The target is an HPt domain-containing protein from Algimonas.

Target sequence: MSERQIDFDHLNKYVGGDVALTREIFGLFVHQTEMWGRGLDPASDDDVWESVTHSLKGSAKAVGAVNLATLCEAAEALVGDKRRMGARDVAVQNIEFAIEQIRTEIQRWEHAQSLKDLRGE

Starting nanobody, numbered sequentially rather than by an antibody scheme: QVQLVESGGGLVQPGGSLRLSCVDSRSLDDYAILNWYRQAPGKERELVAALLLGGLTIYADSVKGRFTISRDNAKNTVYLQMRDLKPEDTAVYYCNLEPVDLGEEDPWGQGTQVTVSS

Predicted complex (target, then binder):
Amino acid sequence: MSERQIDFDHLNKYVGGDVALTREIFGLFVHQTEMWGRGLDPASDDDVWESVTHSLKGSAKAVGAVNLATLCEAAEALVGDKRRMGARDVAVQNIEFAIEQIRTEIQRWEHAQSLKDLRGE
Amino acid sequence: QVQLVESGGGLVQPGGSLRLSCVDSRSLDDYAILNWYRQAPGKERELVAALLLGGLTIYADSVKGRFTISRDNAKNTVYLQMRDLKPEDTAVYYCNLEPVDLGEEDPWGQGTQVTVSS
């Protein structure tokens, strides 16, 4: 299904359609999700789990990725009494899939800009 | 909800400088985006500068090269350093800190007046 994961109206509040700034924000997102994604481990202590999911949520909000932000918020709550067997494993799978969807949208956006450049558009 | 407090505004001559401060009781790492906005009389509030988690800074075209947004985590303070001020910079300046947590409102402070006049 082709539901957009990136909120371009949100981004345009900051970049106003500037392609170079948009590319910088997308690069930041990819870098941050690679960095924090390495720490996304169901076996982590509660403090580490909270820190990593909190940081991923912040990365999601920066690009207006509401679905990813919602998944990260739900994951962040899986500590203490709410840490149930298998819940973090499901959260990781859902978060990783959402990140891949966003990266695919970024790649599509990059290809569209490259085609414009080649055509002189 | 803890209220944001802006300060550092005032009356200044064209070409002058001011540094605005925005203090919050929470760690600045609880916010995804740290913003400064301004609102001139009769105009809509406009974005002046943003500092994203990760360090990327964004500025309105009208202030690029003259304004610098920064943060001091130890003081939970966001700054807007304004240089080479012009009459068109006259406005009430507001900070707005966008929380990482989805259930929280984006707080607005009361604002601080900047007046650039000869």
């Amino acid at each position: 299904m082709s539901e957009r994961q990136i909120d371009f109206d949100h981004l345009n509040k900051y970049v106003g359609g500037d392609v170079a700034l948009t590319r910088e924000i997308f690069g930041l997102f990819v870098h941050q999700t690679e960095m924090w994604g390495r720490g996304l481990d169901p076996a982590s202590d509660d403090d580490v789990w909270e820190s990593v999911t909190h940081s991923l949520k912040g990365s999601a909000k920066a690009v207006g990725a509401v679905n990813l932000a919602t998944l990260c918020e739900a994951a962040e709550a899986l500590v203490g009494d709410k840490r149930r067997m298998g819940a973090r494993d499901v959260a990781v799978q859902n978060i990783e899939f959402a990140i891949e969807q966003i990266r695919t949208e970024i790649q599509r956006w990059e290809h569209a800009q490259s085609l414009k450049d080649l055509r002189g558009e | 909800q803890v209220q944001l407090v802006e300060s550092g505004g005032g009356l200044v001559q064209p070409g002058g400088s001011l540094r605005l401060s925005c203090v919050d009781s929470r760690s600045l790492d609880d916010y995804a985006i740290l913003n400064w906005y301004r609102q001139a009389p009769g105009k809509e509030r406009e974005l002046v500068a943003a500092l994203l988690l990760g360090g990327l800074t964004i500025y309105a075209d009208s202030v690029k090269g003259r304004f610098t947004i920064s943060r001091d985590n130890a003081k939970n303070t966001v700054y807007l350093q304004m240089r080479d001020l012009k009459p068109e910079d006259t406005a009430v300046y507001y900070c707005n800190l966008e929380p990482v947590d989805l259930g929280e409102e984006d707080p607005w402070g009361q604002g601080t007046q900047v007046t650039v006049s000869s």

All structures here are computed rather than measured, so every effect on binding is a prediction.

## Variant 1: D101L

D101L appears strongly detrimental to predicted binding. In the starting design, D101 of CDR3 forms a salt bridge with target K57, despite lying near the like-charged target E76. The leucine variant cannot be docked with confidence. Losing the charge pair probably costs much more than relieving the repulsion gains, and the starting design remains the current lead.

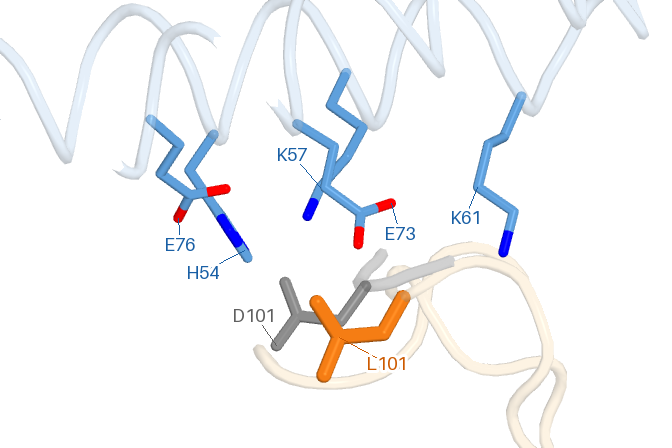
D101L, with the old side chain in gray, the new one in orange, and target H54, K57, K61, E73 and E76 in blue. These views use one predicted model apiece and draw its polar contacts as dashes; only those that persist from model to model count as bonds in the text.

## Variant 2: L56K

The L56K complex is predicted to hold together less tightly than the current lead's. L56 in CDR2 rests against target E24, I25 and L28, and with lysine no reliable binding mode emerges. Lysine could in principle pair with E24, but its charge likely suits the nonpolar I25 and L28 poorly.

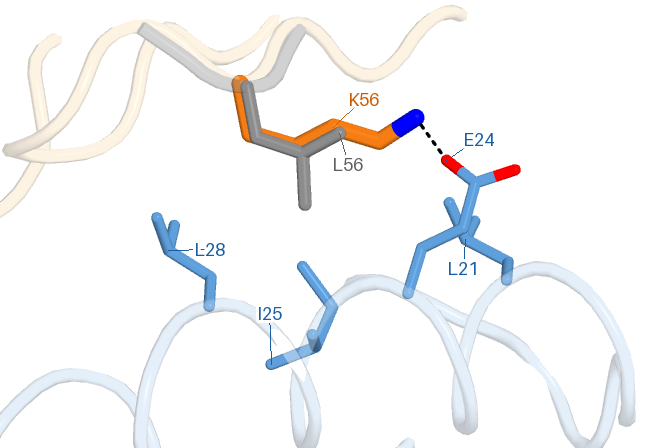
L56K beside target L21, E24, I25 and L28.

## Variant 3: A32Q

Against the target, the A32Q form is expected to perform worse than the current lead. A32 in CDR1 only grazes target G58 and K61. The variant's placement is uncertain, so no new contacts can be read, but glutamine may be too long for a spot so close to the target helix.

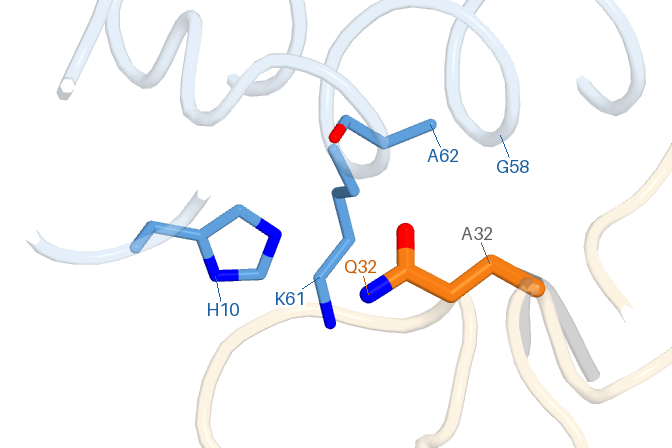
A32Q near target H10, G58, K61 and A62.

## Variant 4: L102D

L102D appears detrimental to binding in the model. L102 in CDR3 lies against target K61, A69, T70 and E73, and its backbone hydrogen-bonds to E73. Aspartate yields no dependable complex, plausibly because it removes nonpolar surface and brings a negative charge toward E73.

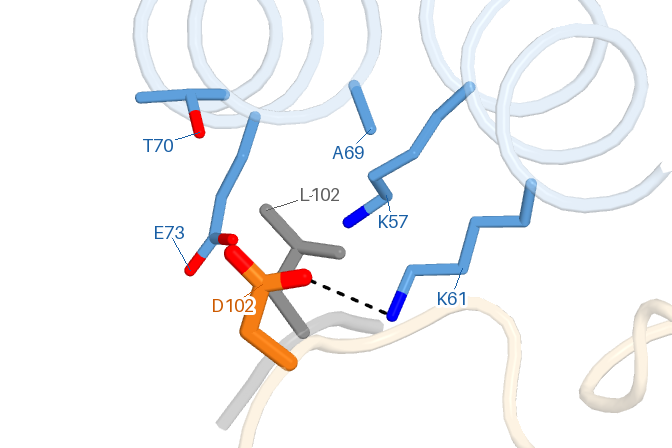
L102D among target K57, K61, A69, T70 and E73.

## Variant 5: L56T

The L56T variant is predicted to bind less tightly than the current lead. Leucine's contacts with target E24, I25 and L28 give way to an uncertain docking. Threonine is uncharged but short and partly polar, which suggests that this position needs nonpolar reach as well as neutrality.

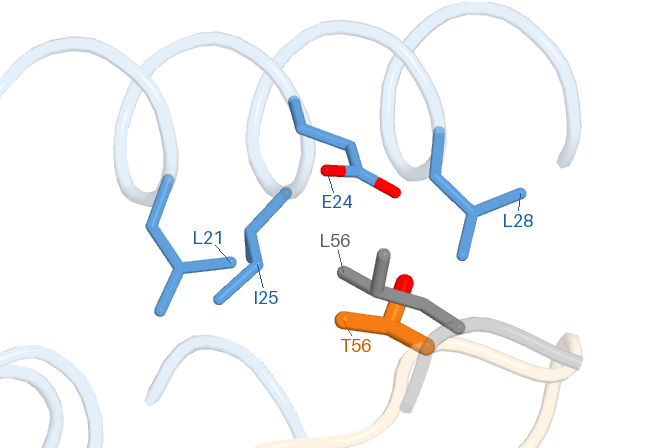
L56T beside target L21, E24, I25 and L28.

## Variant 6: E98G

The E98G form performs far worse than the current lead in the prediction. E98 in CDR3 hydrogen-bonds to target Y14, and without its side chain the nanobody has no well-defined position on the target. Glycine removes that bond and may also loosen the loop, and this variant cannot separate the two effects.

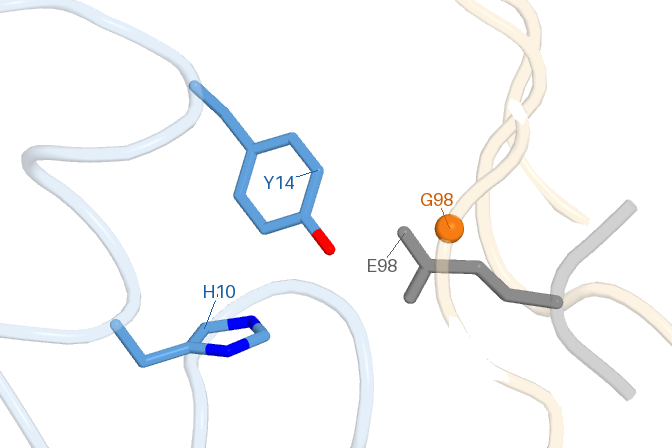
E98G near target H10 and Y14.

## Variant 7: L102Y

L102Y appears unfavorable for predicted binding. The model again fails to settle on a complex once leucine is gone from its patch at target K61, A69, T70 and E73. Tyrosine offers ample surface, but its flat ring and hydroxyl may fit less well than a branched aliphatic chain.

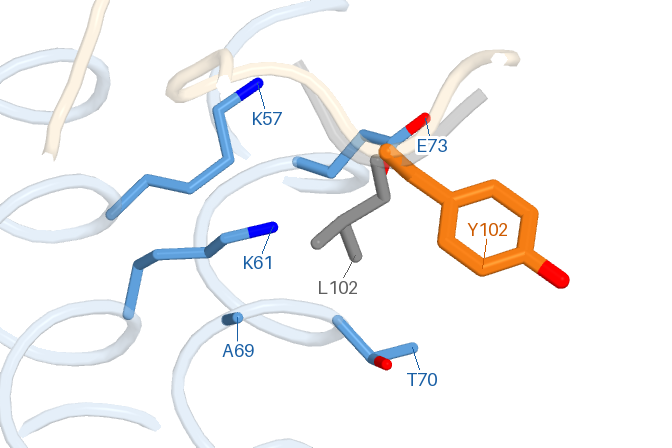
L102Y among target K57, K61, A69, T70 and E73.

## Variant 8: V100T

The V100T variant is predicted to bind about as tightly as the current lead. V100 in CDR3 touches target H54, K57 and G58, and the similarly shaped threonine keeps H54 and K57. Elsewhere, binder A32 settles against target K61, while binder L52 loses target I25 and the backbone of binder L53 loses its hydrogen bond to target Q32. A hydroxyl seems tolerable here but brings no advantage, so valine stays.

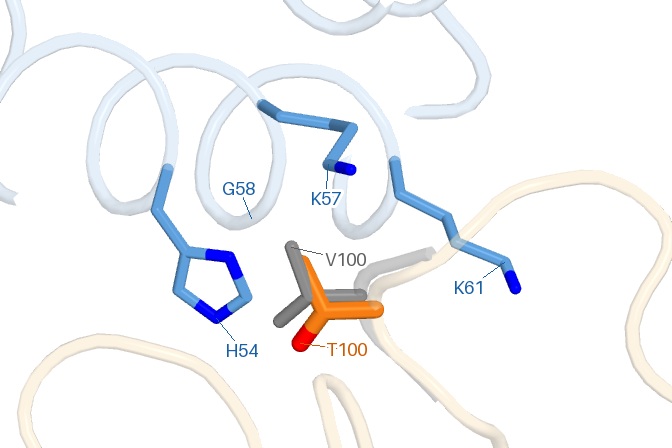
V100T with target H54, K57, G58 and K61.

## Variant 9: L102H

Against the target, the L102H form is expected to fare worse than the current lead. Histidine gives no trustworthy structure to compare with leucine's contacts at target K61, A69, T70 and E73. Together with aspartate and tyrosine, it points to a preference for an aliphatic side chain, although the backbone bond to E73 needs no particular one.

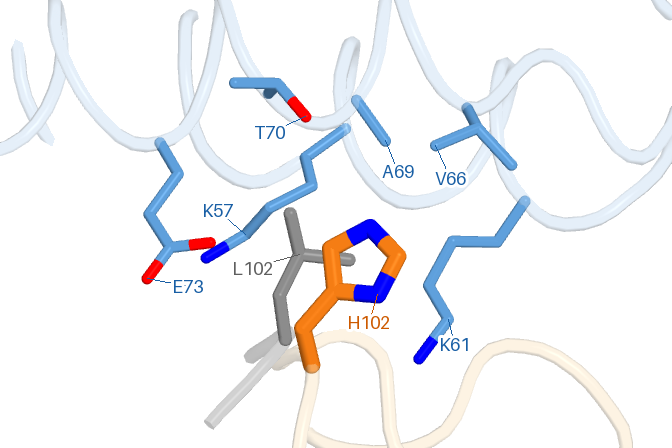
L102H among target K57, K61, V66, A69, T70 and E73.

## Variant 10: L52F

L52F appears beneficial to predicted binding. L52 in CDR2 contacts only target I25, whereas phenylalanine reaches Y14, I25, L28 and A62. The larger ring probably fills a hydrophobic hollow that leucine leaves partly empty. This variant becomes the current lead.

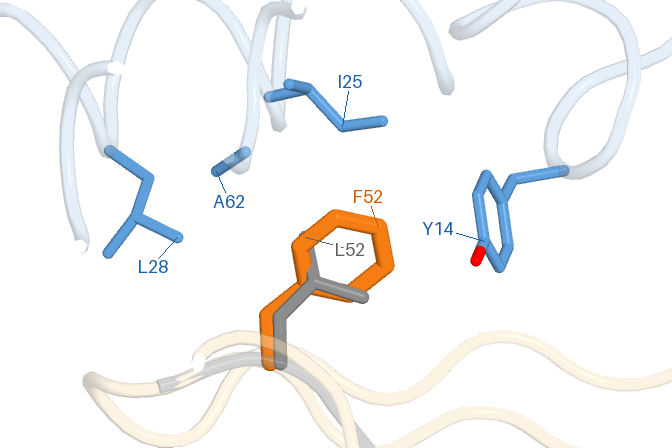
L52F with target Y14, I25, L28 and A62.

## Variant 11: D29R

The D29R complex is modeled as about as tight as the current lead's. Residue 29 in CDR1 hydrogen-bonds to target H54 through its backbone both before and after, which likely explains why a charge reversal matters so little. Binder F52 loses contact with target L28, and the mutation is not kept.

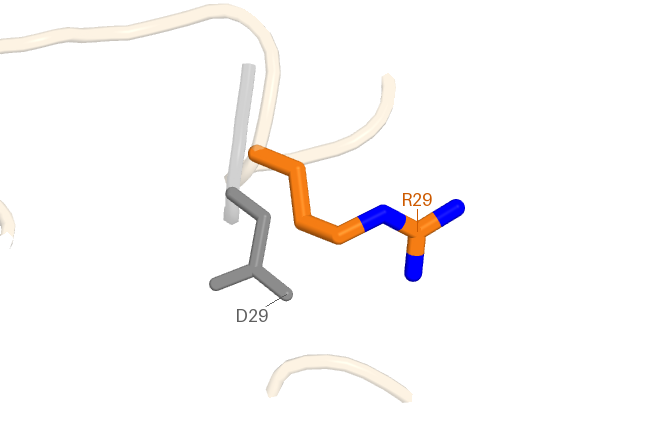
D29R, with no target residue near enough to be shown.

## Variant 12: P99V

The P99V form is predicted to outperform the current lead. Proline and valine at this CDR3 position make the same backbone hydrogen bond to target K61. Elsewhere, binder N35 comes to rest against target Y14, and binder F52 loses target L28. The local contacts do not explain the gain, though removing proline's constraint may let the loop seat better. The current lead is now L52F+P99V.

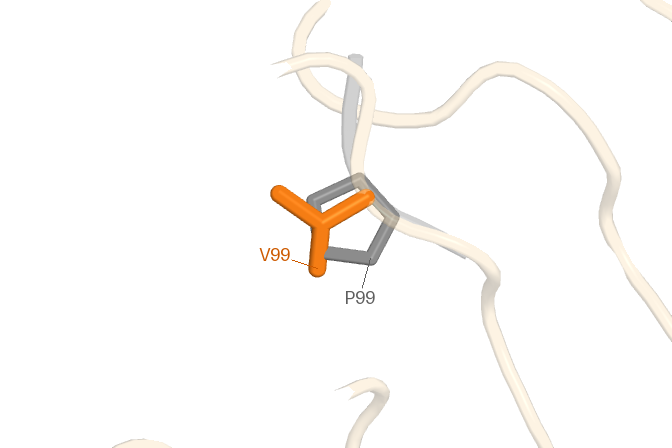
P99V, whose side chain has no target residue close enough to draw.

## Variant 13: A32P

A32P appears detrimental to modeled binding. Proline presses against target G58 and K61, which alanine only brushes. The hydrogen bond to target H54 shifts from binder D29 to D30, binder L56 loses target L28, and binder V100 loses target G58. Closer contact here seems to displace other parts of the interface. As with glutamine, something larger than alanine may not fit.

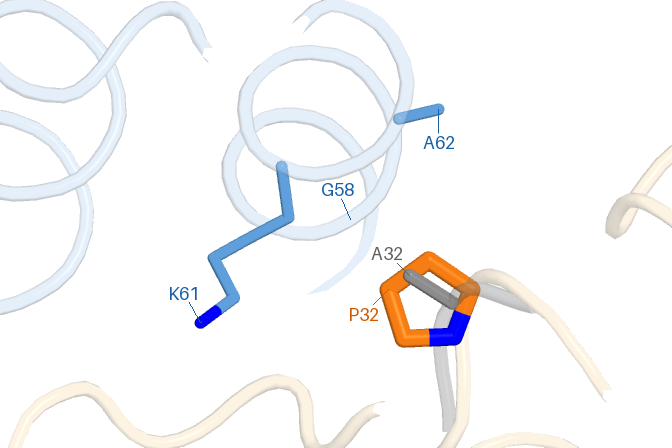
A32P near target G58, K61 and A62.

## Variant 14: L56M

The L56M variant is expected to bind about as tightly as the current lead. Methionine keeps leucine's contacts with target E24 and I25 but loses L28. Unlike lysine or threonine, it is both long and nonpolar, which probably makes it an adequate substitute. Leucine is retained.

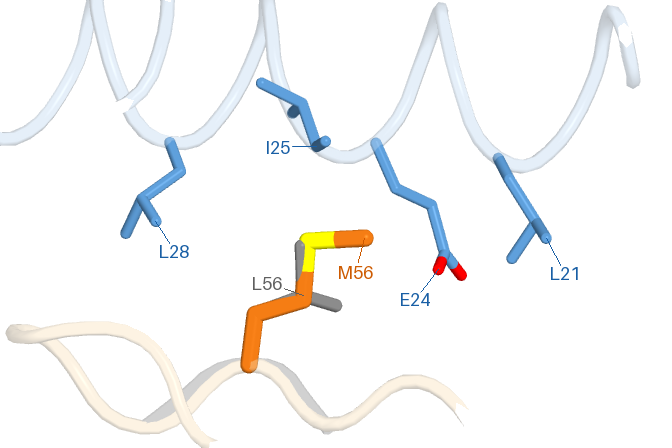
L56M beside target L21, E24, I25 and L28.

## Variant 15: D30E

Against the target, the D30E form is predicted to perform on a par with the current lead. Either acid at this CDR1 position makes only glancing contact with target H54, so the extra length seems to matter little. Binder F52 regains target L28 without evident benefit, and D30 stays.

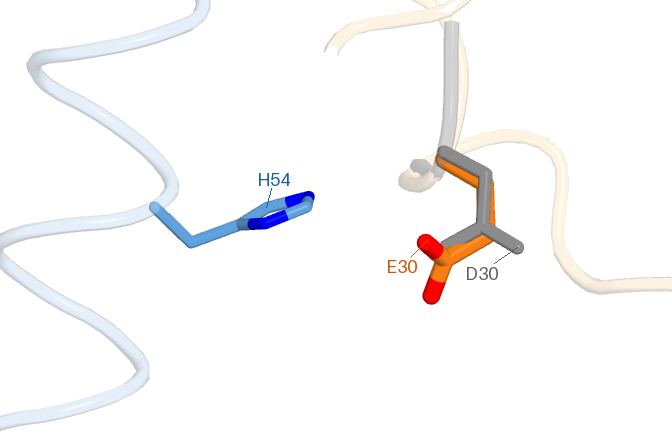
D30E near target H54.

## Variant 16: N35Y

N35Y appears severely detrimental to predicted binding. In the current lead, N35 of CDR1 both touches target Y14 and hydrogen-bonds to it. Tyrosine keeps the contact but not the bond. Binder A50 also loses Y14, and binder E98 loses a salt bridge that it makes with target K13 in the current lead. The bulky ring likely crowds the pocket around Y14.

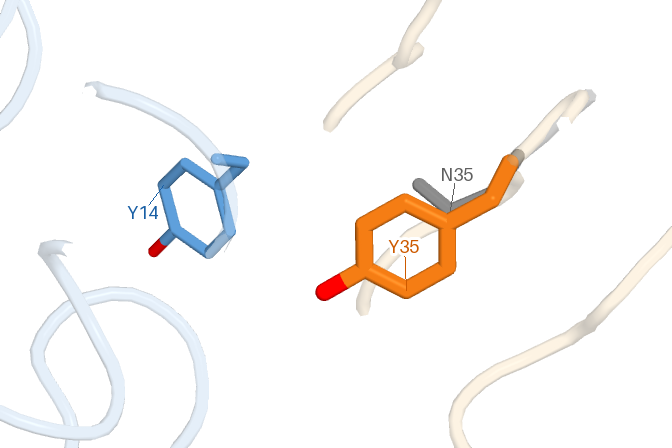
N35Y next to target Y14.

## Variant 17: G55L

The G55L variant is predicted to bind far more tightly than the current lead. G55 in CDR2 has no consistent contact with the target, while leucine lies against target L28. Binder L53 also gains contacts with target L28 and S59, and binder A32 with target G58. Covering the nonpolar L28 probably helps seat the whole loop. The mutation is kept.

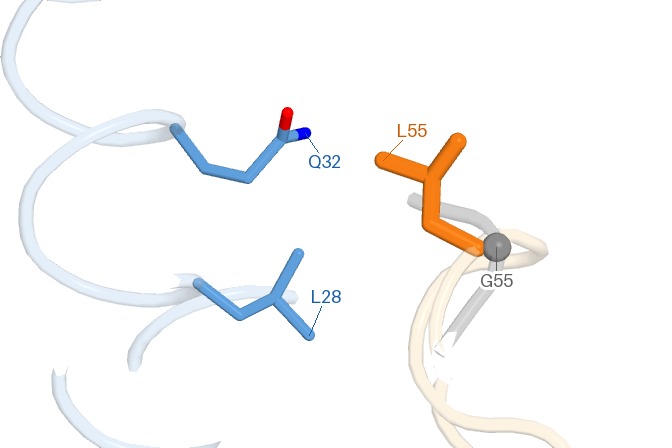
G55L near target L28 and Q32.

## The resulting design

The best design is L52F+G55L+P99V. It is predicted to bind far better than the starting nanobody, with a confidently modeled interface.

Final sequence: QVQLVESGGGLVQPGGSLRLSCVDSRSLDDYAILNWYRQAPGKERELVAALFLGLLTIYADSVKGRFTISRDNAKNTVYLQMRDLKPEDTAVYYCNLEVVDLGEEDPWGQGTQVTVSS

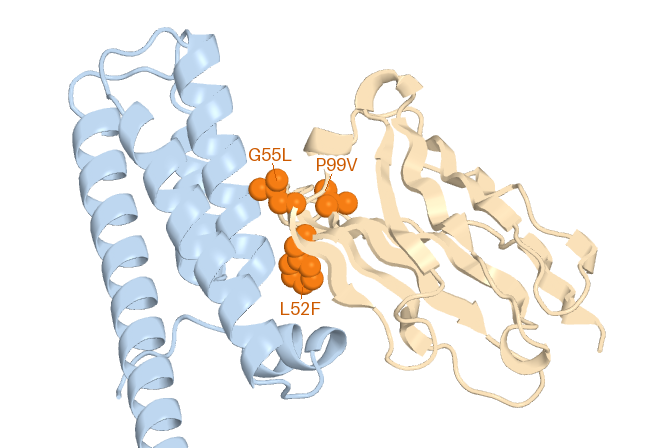
The final complex, with the target in pale blue, the nanobody in pale orange and the mutated side chains as orange spheres.

## What the target wants

The predictions favor generous hydrophobic cover of the helical surface around target I25, L28 and A62. CDR2 supplies it with an aromatic F52, leucines at 53, 55 and 56, and I58. Binder position 56 accepts methionine, but lysine and threonine are best avoided.

Target Y14 is the other center of the interface. Binder I33, L47, A50, F52 and I58 surround it, while N35 and E98 provide hydrogen bonds, and E98 also pairs with target K13. The models favor keeping the compact, polar N35 and the acidic E98, with large penalties for tyrosine at 35 or glycine at 98.

Along the rest of CDR3, they favor valine over proline at 99, valine or threonine at 100, and an acid at 101 to meet target K57. At 102, against target K61, A69, T70 and E73, leucine is preferred to the charged and aromatic residues tried. In CDR1, position 32 is best left as a small alanine beside target G58, while the changes tried at 29 and 30 make little predicted difference.